User: Which surface does this antibody Fv cover on its target, a DUF2922 domain-containing protein from Desulfitobacteriaceae?

Target: MGLSTRKVARLVFTTAGGGTFTITLPDPREDVQVTEIVAAMESLIASDIYMTAVGALTGIKDAKIVDTTINDLFDPAAG

Starting Fv: VH: QVQLKQSDAELVKPGASVKISCKASGYTSTNGASHWVKQKPEQGLDWIGYIRPDTGDTKYNEKFKDKVTLTADKSSSTASMHLNSLTSEDSAVYFCKRRSDYGLYWGQGTTLTVSS VL: DILMTQSHKFMSTSVGDRVSITCKASQDGAVIAAWYQQKPGRSPKVLIYSADNLNTGVPDRFTGSGSGTDFTLTISNVQSEDLTDYFCQQVLIGDFTFGVGTKLELK

Predicted complex (target, then binder):
């Protein structure tokens, strides 16, 4: 069975241009706390290195843990 | 056109204090933090800290918290770094960095030489 | 503080080659690496501000990869202007620590 599981943290920021920018972190800890995520997002904003196509990061918009399970029903390369 | 101009190179005695300035021109009223970075010859970069000119909020690298004081004057668009109790280990090039809404800008660097 | 280790202080390459510069963070958990280029006598320039995001105006021959604690800057089709210094920096946890740099030289 080709079952796979992937977990990412999806961090969504507001930008100076009015759009949003998303930073995706792979393999977040199982016990990660909201306060840790907020602190990390504040740190990323404060670093002032992100100059996206829609401008600099200006604030926190959203944060999610996205857990994806893929059941690969057929693997043609298996041989 | 945004430019960051840093003050001229300094030659100072051990034990003295120095202020290195970084003035922005051509900037918008939108403010990111002013960051400071130290670079010694043949060594990497050391992040010193930042100051937000609109709020005065600062963060310091623990390594520099007793060496450095950061200030900002919003009316003159100038951020300053005060280094105290200078030793030969403080001899380095110091850079300021700042962002606007759509640009990242670095000063030209200020060379500090601490020598007896 | 998180130590960022660049295992090679010097690397030799030729124009047109593909080269990879590595950086390792000393601490478990999520770390975001940025990559900088610095030419002699110039201030540093941000190339990549997460493992896979190019800064605006950076040529697409520069790519970033990696996650967790291991990060790589890859330059495909090296140009003569690319033969300079490269630094990684972590920007997620604590102080924004830099690596000591890797100098890319002509072979």
């Amino acid at each position: 069975m080709g079952l796979s599981t992937r977990k990412v943290a999806r961090l969504v920021f507001t930008t100076a241009g009015g759009g949003t920018f998303t930073i995706t972190l792979p393999d977040p800890r199982e016990d990660v706390q909201v306060t840790e995520i907020v602190a990390a997002m504040e740190s990323l904003i404060a670093s002032d290195i992100y100059m996206t196509a829609v401008g600099a990061l200006t604030g926190i918009k959203d944060a999610k843990i996205v857990d994806t399970t893929i059941n690969d029903l057929f693997d043609p390369a298996a041989g | 056109q945004v430019q960051l101009k840093q003050s001229d190179a300094e030659l100072v005695k051990p034990g003295a204090s120095v202020k290195i300035s970084c003035k922005a021109s051509g900037y918008t009223s939108t403010n990111g933090a002013s960051h400071w970075v130290k670079q010694k010859p043949e060594q990497g970069l050391d992040w010193i800290g930042y100051i937000r000119p609109d709020t005065g909020d600062t963060k310091y690298n623990e390594k520099f918290k007793d060496k450095v004081t950061l200030t900002a004057d919003k009316s003159s668009s100038t951020a300053s770094m005060h280094l105290n109790s200078l030793t030969s280990e403080d001899s380095a090039v110091y850079f300021c960095k700042r962002r606007s809404d759509y640009g990242l800008y670095w000063g030209q660097g200020t060379t500090l030489t601490v020598s007896s | 503080d998180i130590l960022m280790t660049q295992s090679h202080k010097f690397m030799s390459t030729s124009v047109g080659d593909r080269v990879s510069i590595t950086c390792k963070a000393s601490q478990d958990g999520a770390v975001i690496a940025a990559w900088y280029q610095q030419k002699p006598g110039r201030s540093p320039k941000v190339l990549i501000y997460s493992a896979d995001n190019l800064n605006t105006g950076v040529p697409d021959r520069f790519t970033g990869s990696g996650s967790g604690t291991d990060f790589t800057l890859t330059i495909s089709n090296v140009q003569s202007e690319d033969l300079t210094d490269y630094f990684c920096q972590q920007v997620l946890i604590g102080d924004f620590t830099f690596g000591v740099g890797t100098k890319l030289e002509l072979k």

Reply: It covers a helix around A40 to S47, the following loop from D48 to A56, and a neighbouring strand at L25. Numbering is sequential along each chain; binder residues are marked VH or VL, and unmarked ones are the target's. All structures and binding effects here come from calculation, not experiment.

User: With that Fv as the parent sequence, what does VH Y50→H + VH R99→G + VL F96→I do?

Reply: VH Y50 rests on A46, VL F96 on A46 and S47, and VH R99 salt-bridges D48 while touching M51 and A56. The variant underperforms badly in silico, with no reliable pose. Losing aromatic cover on the helix, the charge pair, or both could explain it.

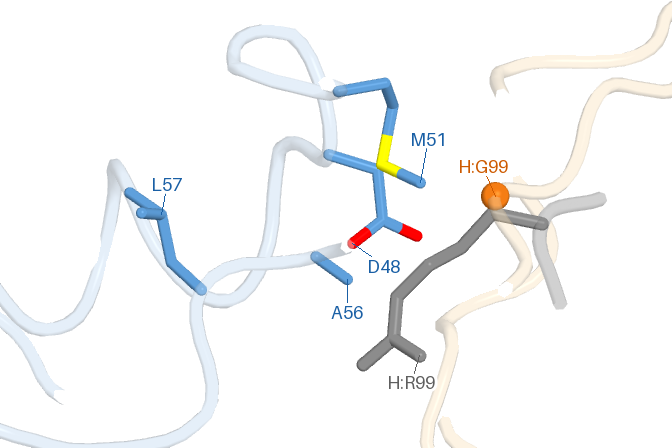
VH R99→G near D48, M51, A56 and L57, with the old side chain gray, the new one orange and target residues blue. Dashes in these pictures mark polar contacts in a single prediction; the text follows the consensus of the predictions, so the two can differ.

User: And VH Y50→N + VH R52→K + VL T56→I + VL F96→N?

Reply: Besides the aromatics on the helix, this replaces VH R52, which grazes A46, and VL T56, which grazes M51. It is far inferior by the score, and its placement is uncertain. VH R99 is retained, so suspicion falls on exchanging the rings for small polar groups.

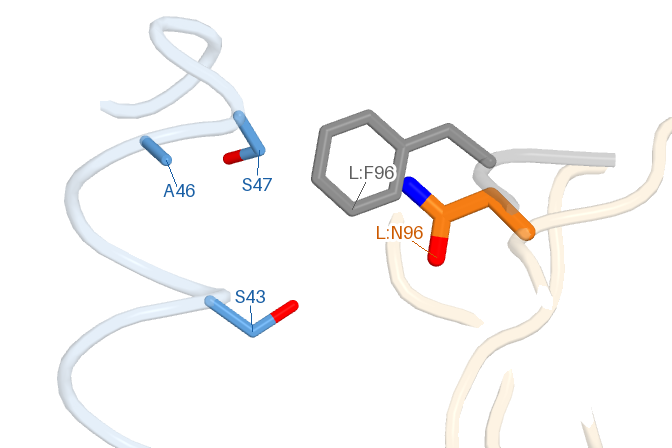
VL F96→N laid onto the parent's pose, beside S43, A46 and S47.

User: What about VH A33→Y + VH D57→E + VL G94→I?

Reply: VH A33 hydrogen-bonds to D48 through its backbone; the others make no lasting contact. This step is predicted to improve binding and becomes the parent sequence. VH Y33 keeps the bond and lies against I45, A46 and D48, while VL I94 and VL F96 reach S43. VH E57 stays clear. Burying more of the helix probably helps.

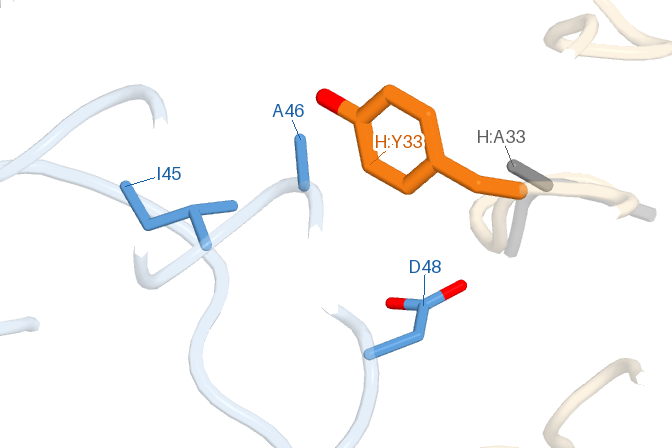
VH A33→Y with I45, A46 and D48.

User: How does VH Y102→N + VL V31→I + VL I32→F fare?

Reply: In CDR-H3, VH Y102 covers G55; in CDR-L1, VL I32 meets L25 and L44, and VL V31 is unengaged. The trio is predicted to impair binding severely. VH N102 only skims M51, VL I31 takes over L25, and VL F32 contacts L44, I49 and Y50. VH H35 and VH K97 lose S47, suggesting that the combination disturbs the fit along the helix.

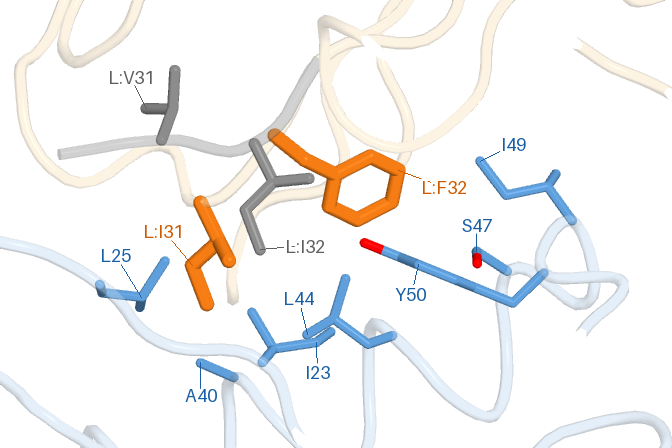
VL I32→F + VL V31→I among I23, L25, A40, L44, S47, I49 and Y50.

User: What of VH Y102→N + VL N55→F + VL I93→D?

Reply: VH Y102 again starts on G55, while VL N55 brushes M51 and VL I93 brushes S43. This one outperforms in silico and is carried forward. VL F55 settles against M51, a plausible hydrophobic gain, and VL I94 adds a backbone hydrogen bond to S43. VH N102 and VL D93 touch only lightly, and VH D101 loses A16 and A56. Evidently VH Y102 is dispensable in this setting.

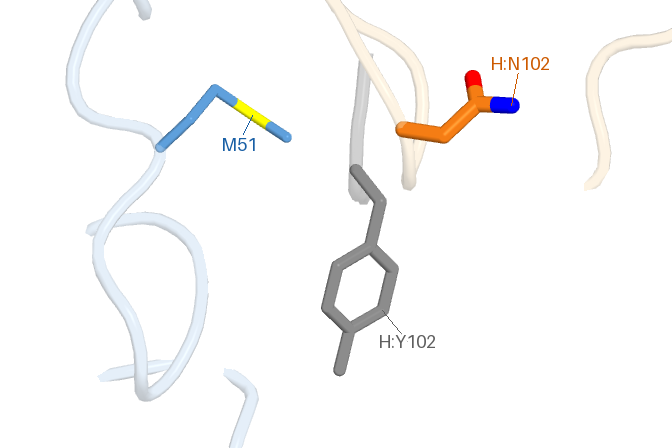
VH Y102→N near M51, with the old binder laid onto the new pose.

User: And VH L104→I + VL I32→F + VL D52→S?

Reply: VH L104 touches I49, VL I32 touches L25 and L44, and VL D52 sits apart. The score is essentially level, so the parent sequence stays. VH I104 adds M51 and VL F32 adds I23, but VL contacts with P26, L44 and Y50 elsewhere disappear, perhaps cancelling the gains.

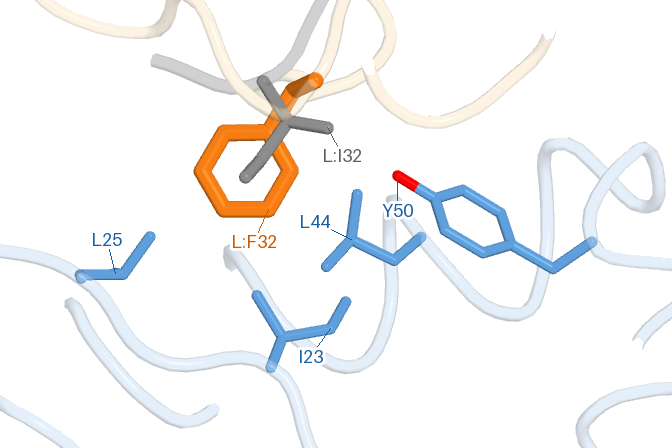
VL I32→F with I23, L25, L44 and Y50.

User: How about VH Y50→K + VL V91→W + VL D93→T + VL F96→D?

Reply: VH Y50 and VL F96 cover the helix, VL V91 meets S47 and I49, and VL D93 skims S43. The variant is markedly inferior by the score, and no dependable pose emerges. Charges probably suit the surface around A46 poorly, and tryptophan may crowd valine's space.

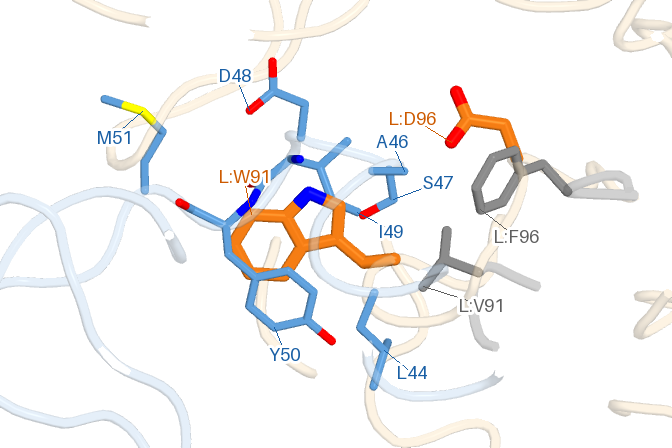
VL V91→W + VL F96→D laid onto the parent's pose, near L44 and A46 through M51.

User: What happens with VH G32→S + VH G103→H + VL A30→H?

Reply: The glycines graze D48 and M51 respectively, and VL A30 leans on P26. Predicted binding is about unchanged, and nothing is kept. VL H30 hydrogen-bonds to the P26 backbone instead, possibly an even trade. The other replacements remain peripheral, while VH L104 regains M51.

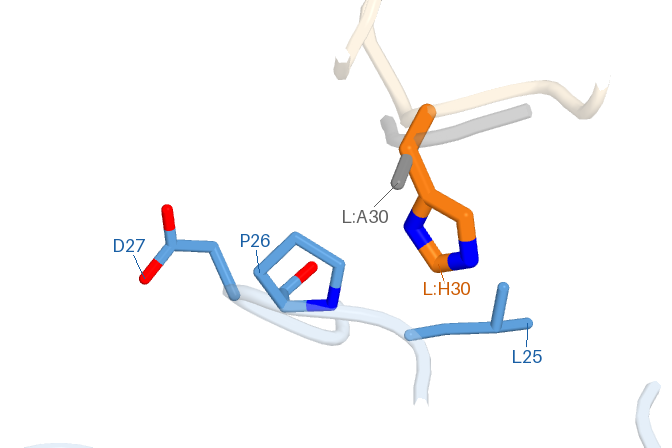
VL A30→H beside L25, P26 and D27.

User: And VH Y33→K + VH N102→R + VL I32→W?

Reply: VH Y33 spans I45, A46 and D48, VH N102 skims M51, and VL I32 meets L25 and L44. The set underperforms in silico and is dropped. VL W32 adds I23 and Y50, and VH R102 stays marginal. VH K33 salt-bridges D48, but VH R99 loses its own bridge, so the lysine may merely displace a partner while giving up the ring's cover.

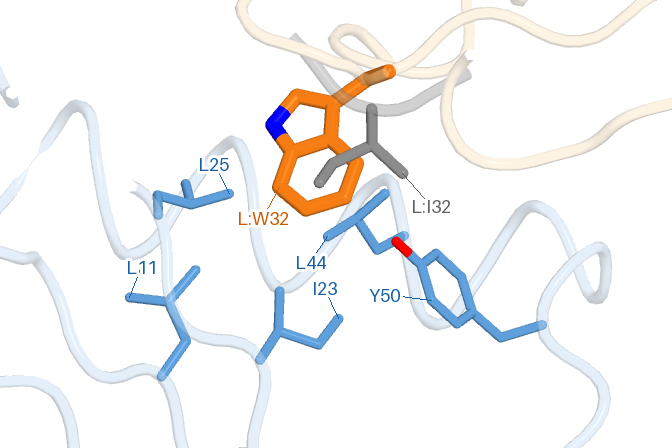
VL I32→W among L11, I23, L25, L44 and Y50.

User: What about VH G32→S + VH L104→I + VL G29→I + VL L92→F?

Reply: VH G32 brushes D48, VH L104 touches I49, VL G29 is free, and VL L92 lies against A40 and L44. The result ties in silico, leaving the parent sequence in place. VL F92 keeps the backbone bond to S43 but loses leucine's packing, which VH I104 may offset by reaching M51. The other replacements add no contact.

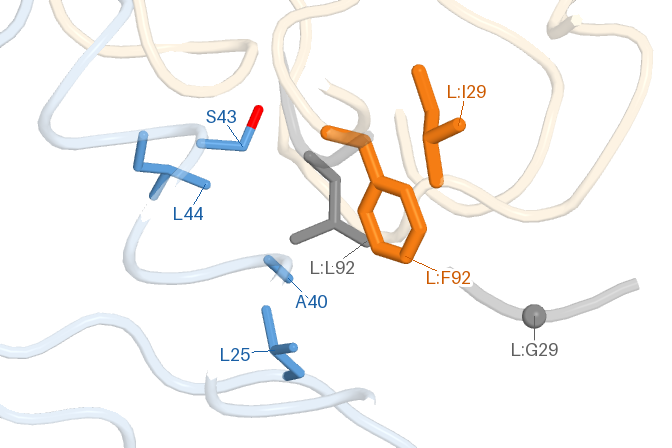
VL L92→F + VL G29→I with L25, A40, S43 and L44.

User: How does VH Y50→R + VH R99→S + VL Y49→R + VL F96→L do?

Reply: Along with the helix-covering rings and the D48 salt bridge, this replaces framework residue VL Y49, which contacts I49 and Y50 and hydrogen-bonds to the M51 backbone. It is predicted to impair binding heavily and yields no trustworthy pose. With so much removed together, no single loss can be blamed.

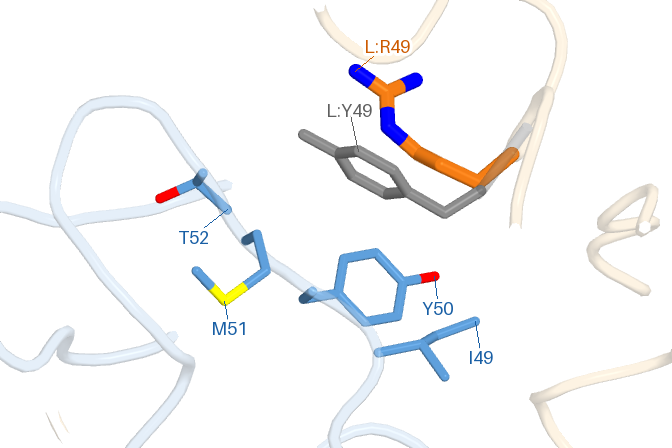
VL Y49→R laid onto the parent's pose, near I49, Y50, M51 and T52.

User: And VH Y33→R + VL D93→Q + VL F96→P?

Reply: VH Y33 covers I45, A46 and D48, VL D93 grazes S43, and VL F96 covers S43, A46 and S47. By the score, this is greatly inferior. VH R33 touches A46 and salt-bridges D48, but neither VL replacement holds the target, and VL V91 loses S47. A new charge pair apparently cannot make up for uncovering the helix.

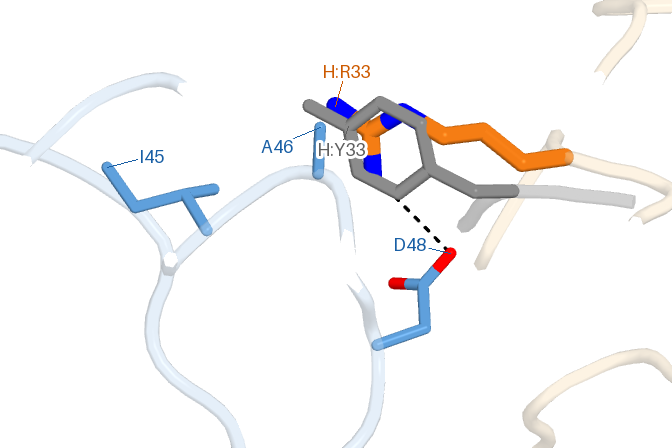
VH Y33→R with I45, A46 and D48.

User: What of VH S34→L + VH G103→N + VL V31→I + VL F55→M?

Reply: VH S34 is out of contact, VH G103 skims M51, VL V31 skims L25, and VL F55 rests on M51. The variant is superior by the score and becomes the parent sequence. VL M55 keeps M51, and the other replacements touch little or nothing. The benefit may be indirect: VH R99 gains hydrogen bonds to the D48 and Y50 backbones, and VH N102 closes onto M51.

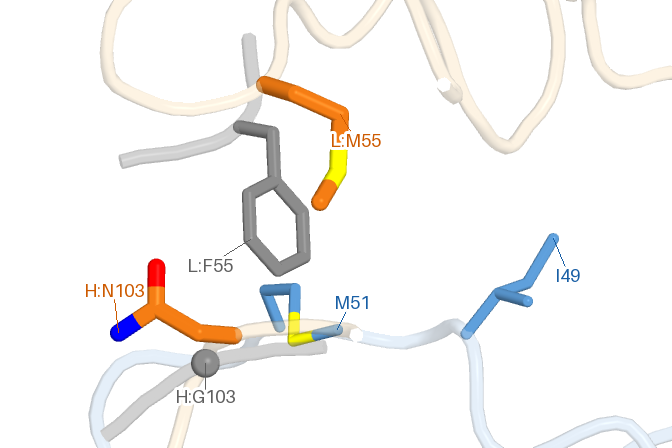
VL F55→M + VH G103→N near I49 and M51.

User: How about VL M55→F + VL V91→I + VL L92→F?

Reply: VL M55 touches M51, VL V91 touches S47 and I49, and VL L92 touches A40 and L44. It performs comparably in silico and is not adopted. VL F55 adds I49, VL I91 trades I49 for L44, and VL F92 trades L44 for L25, losing its S43 bond. Hydrophobic contact seems merely redistributed.

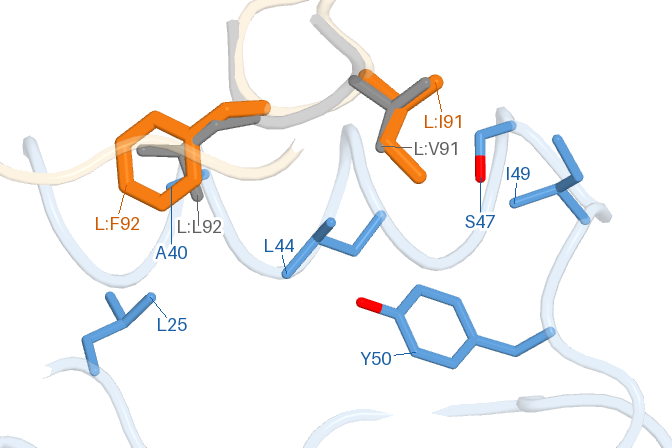
VL V91→I + VL L92→F among L25, A40, L44, S47, I49 and Y50.

User: And VH P53→M + VH L104→I + VL V91→I?

Reply: VH P53 is off the interface, VH L104 meets M51, and VL V91 meets S47 and I49. Predicted binding hardly moves, so the parent sequence stands. VH M53 stays clear, VH I104 adds I49, and VL I91 contacts L44, S47 and Y50. VH N102 loses its hydrogen bond to the T52 backbone, perhaps offsetting the extra packing.

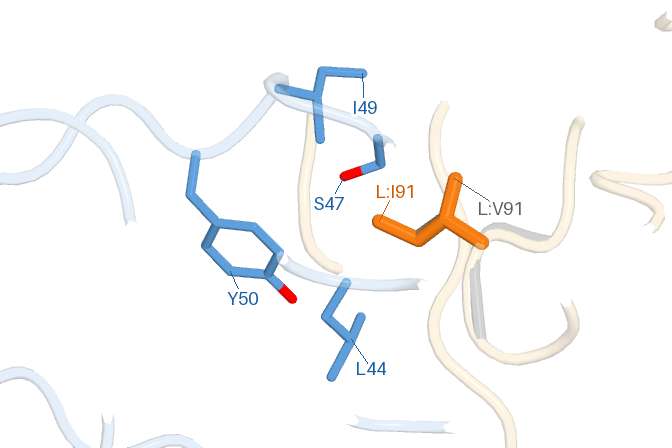
VL V91→I with L44, S47, I49 and Y50.

User: Which design is best overall, and what does this target want?

Reply: The best is the step 13 design, which builds on steps 3 and 5 and far outperforms the start in silico, with a confidently modelled interface.

Final Fv: VH: QVQLKQSDAELVKPGASVKISCKASGYTSTNGYLHWVKQKPEQGLDWIGYIRPDTGETKYNEKFKDKVTLTADKSSSTASMHLNSLTSEDSAVYFCKRRSDNNLYWGQGTTLTVSS VL: DILMTQSHKFMSTSVGDRVSITCKASQDGAIIAAWYQQKPGRSPKVLIYSADNLMTGVPDRFTGSGSGTDFTLTISNVQSEDLTDYFCQQVLDIDFTFGVGTKLELK

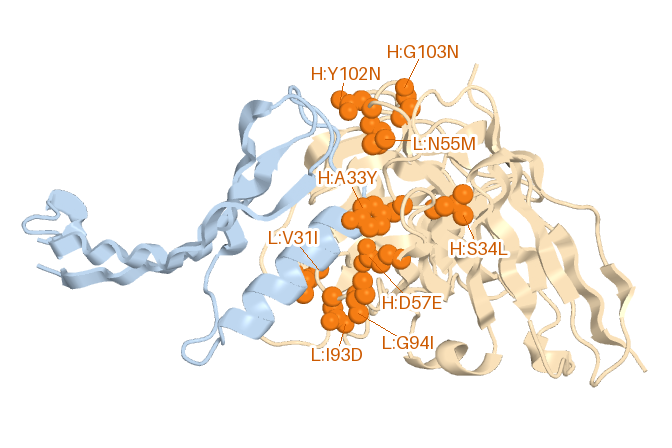
The final complex, target pale blue and binder pale orange, with side chains that differ from the start as orange spheres.

The predictions favor aromatic cover on the helix around A46, from VH Y33, VH Y50 and VL F96, with VL I94 against S43. They favor arginine at VH 99, pairing with D48 and bonding to the loop backbone. Around I49, Y50 and M51 they favor VL Y49 and hydrophobic side chains at VL 55 and VH 104. Moderate hydrophobes suffice at VL 32, 91 and 92, facing L25, L44 and their neighbours; extra bulk brings no evident gain.

Avoid replacing the helix-covering rings with smaller or charged residues, or trading VH Y33 for another positive charge near D48. Every variant lacking VL F96 fares far worse in the predictions, though replacements always come in groups, so individual contributions remain inferences.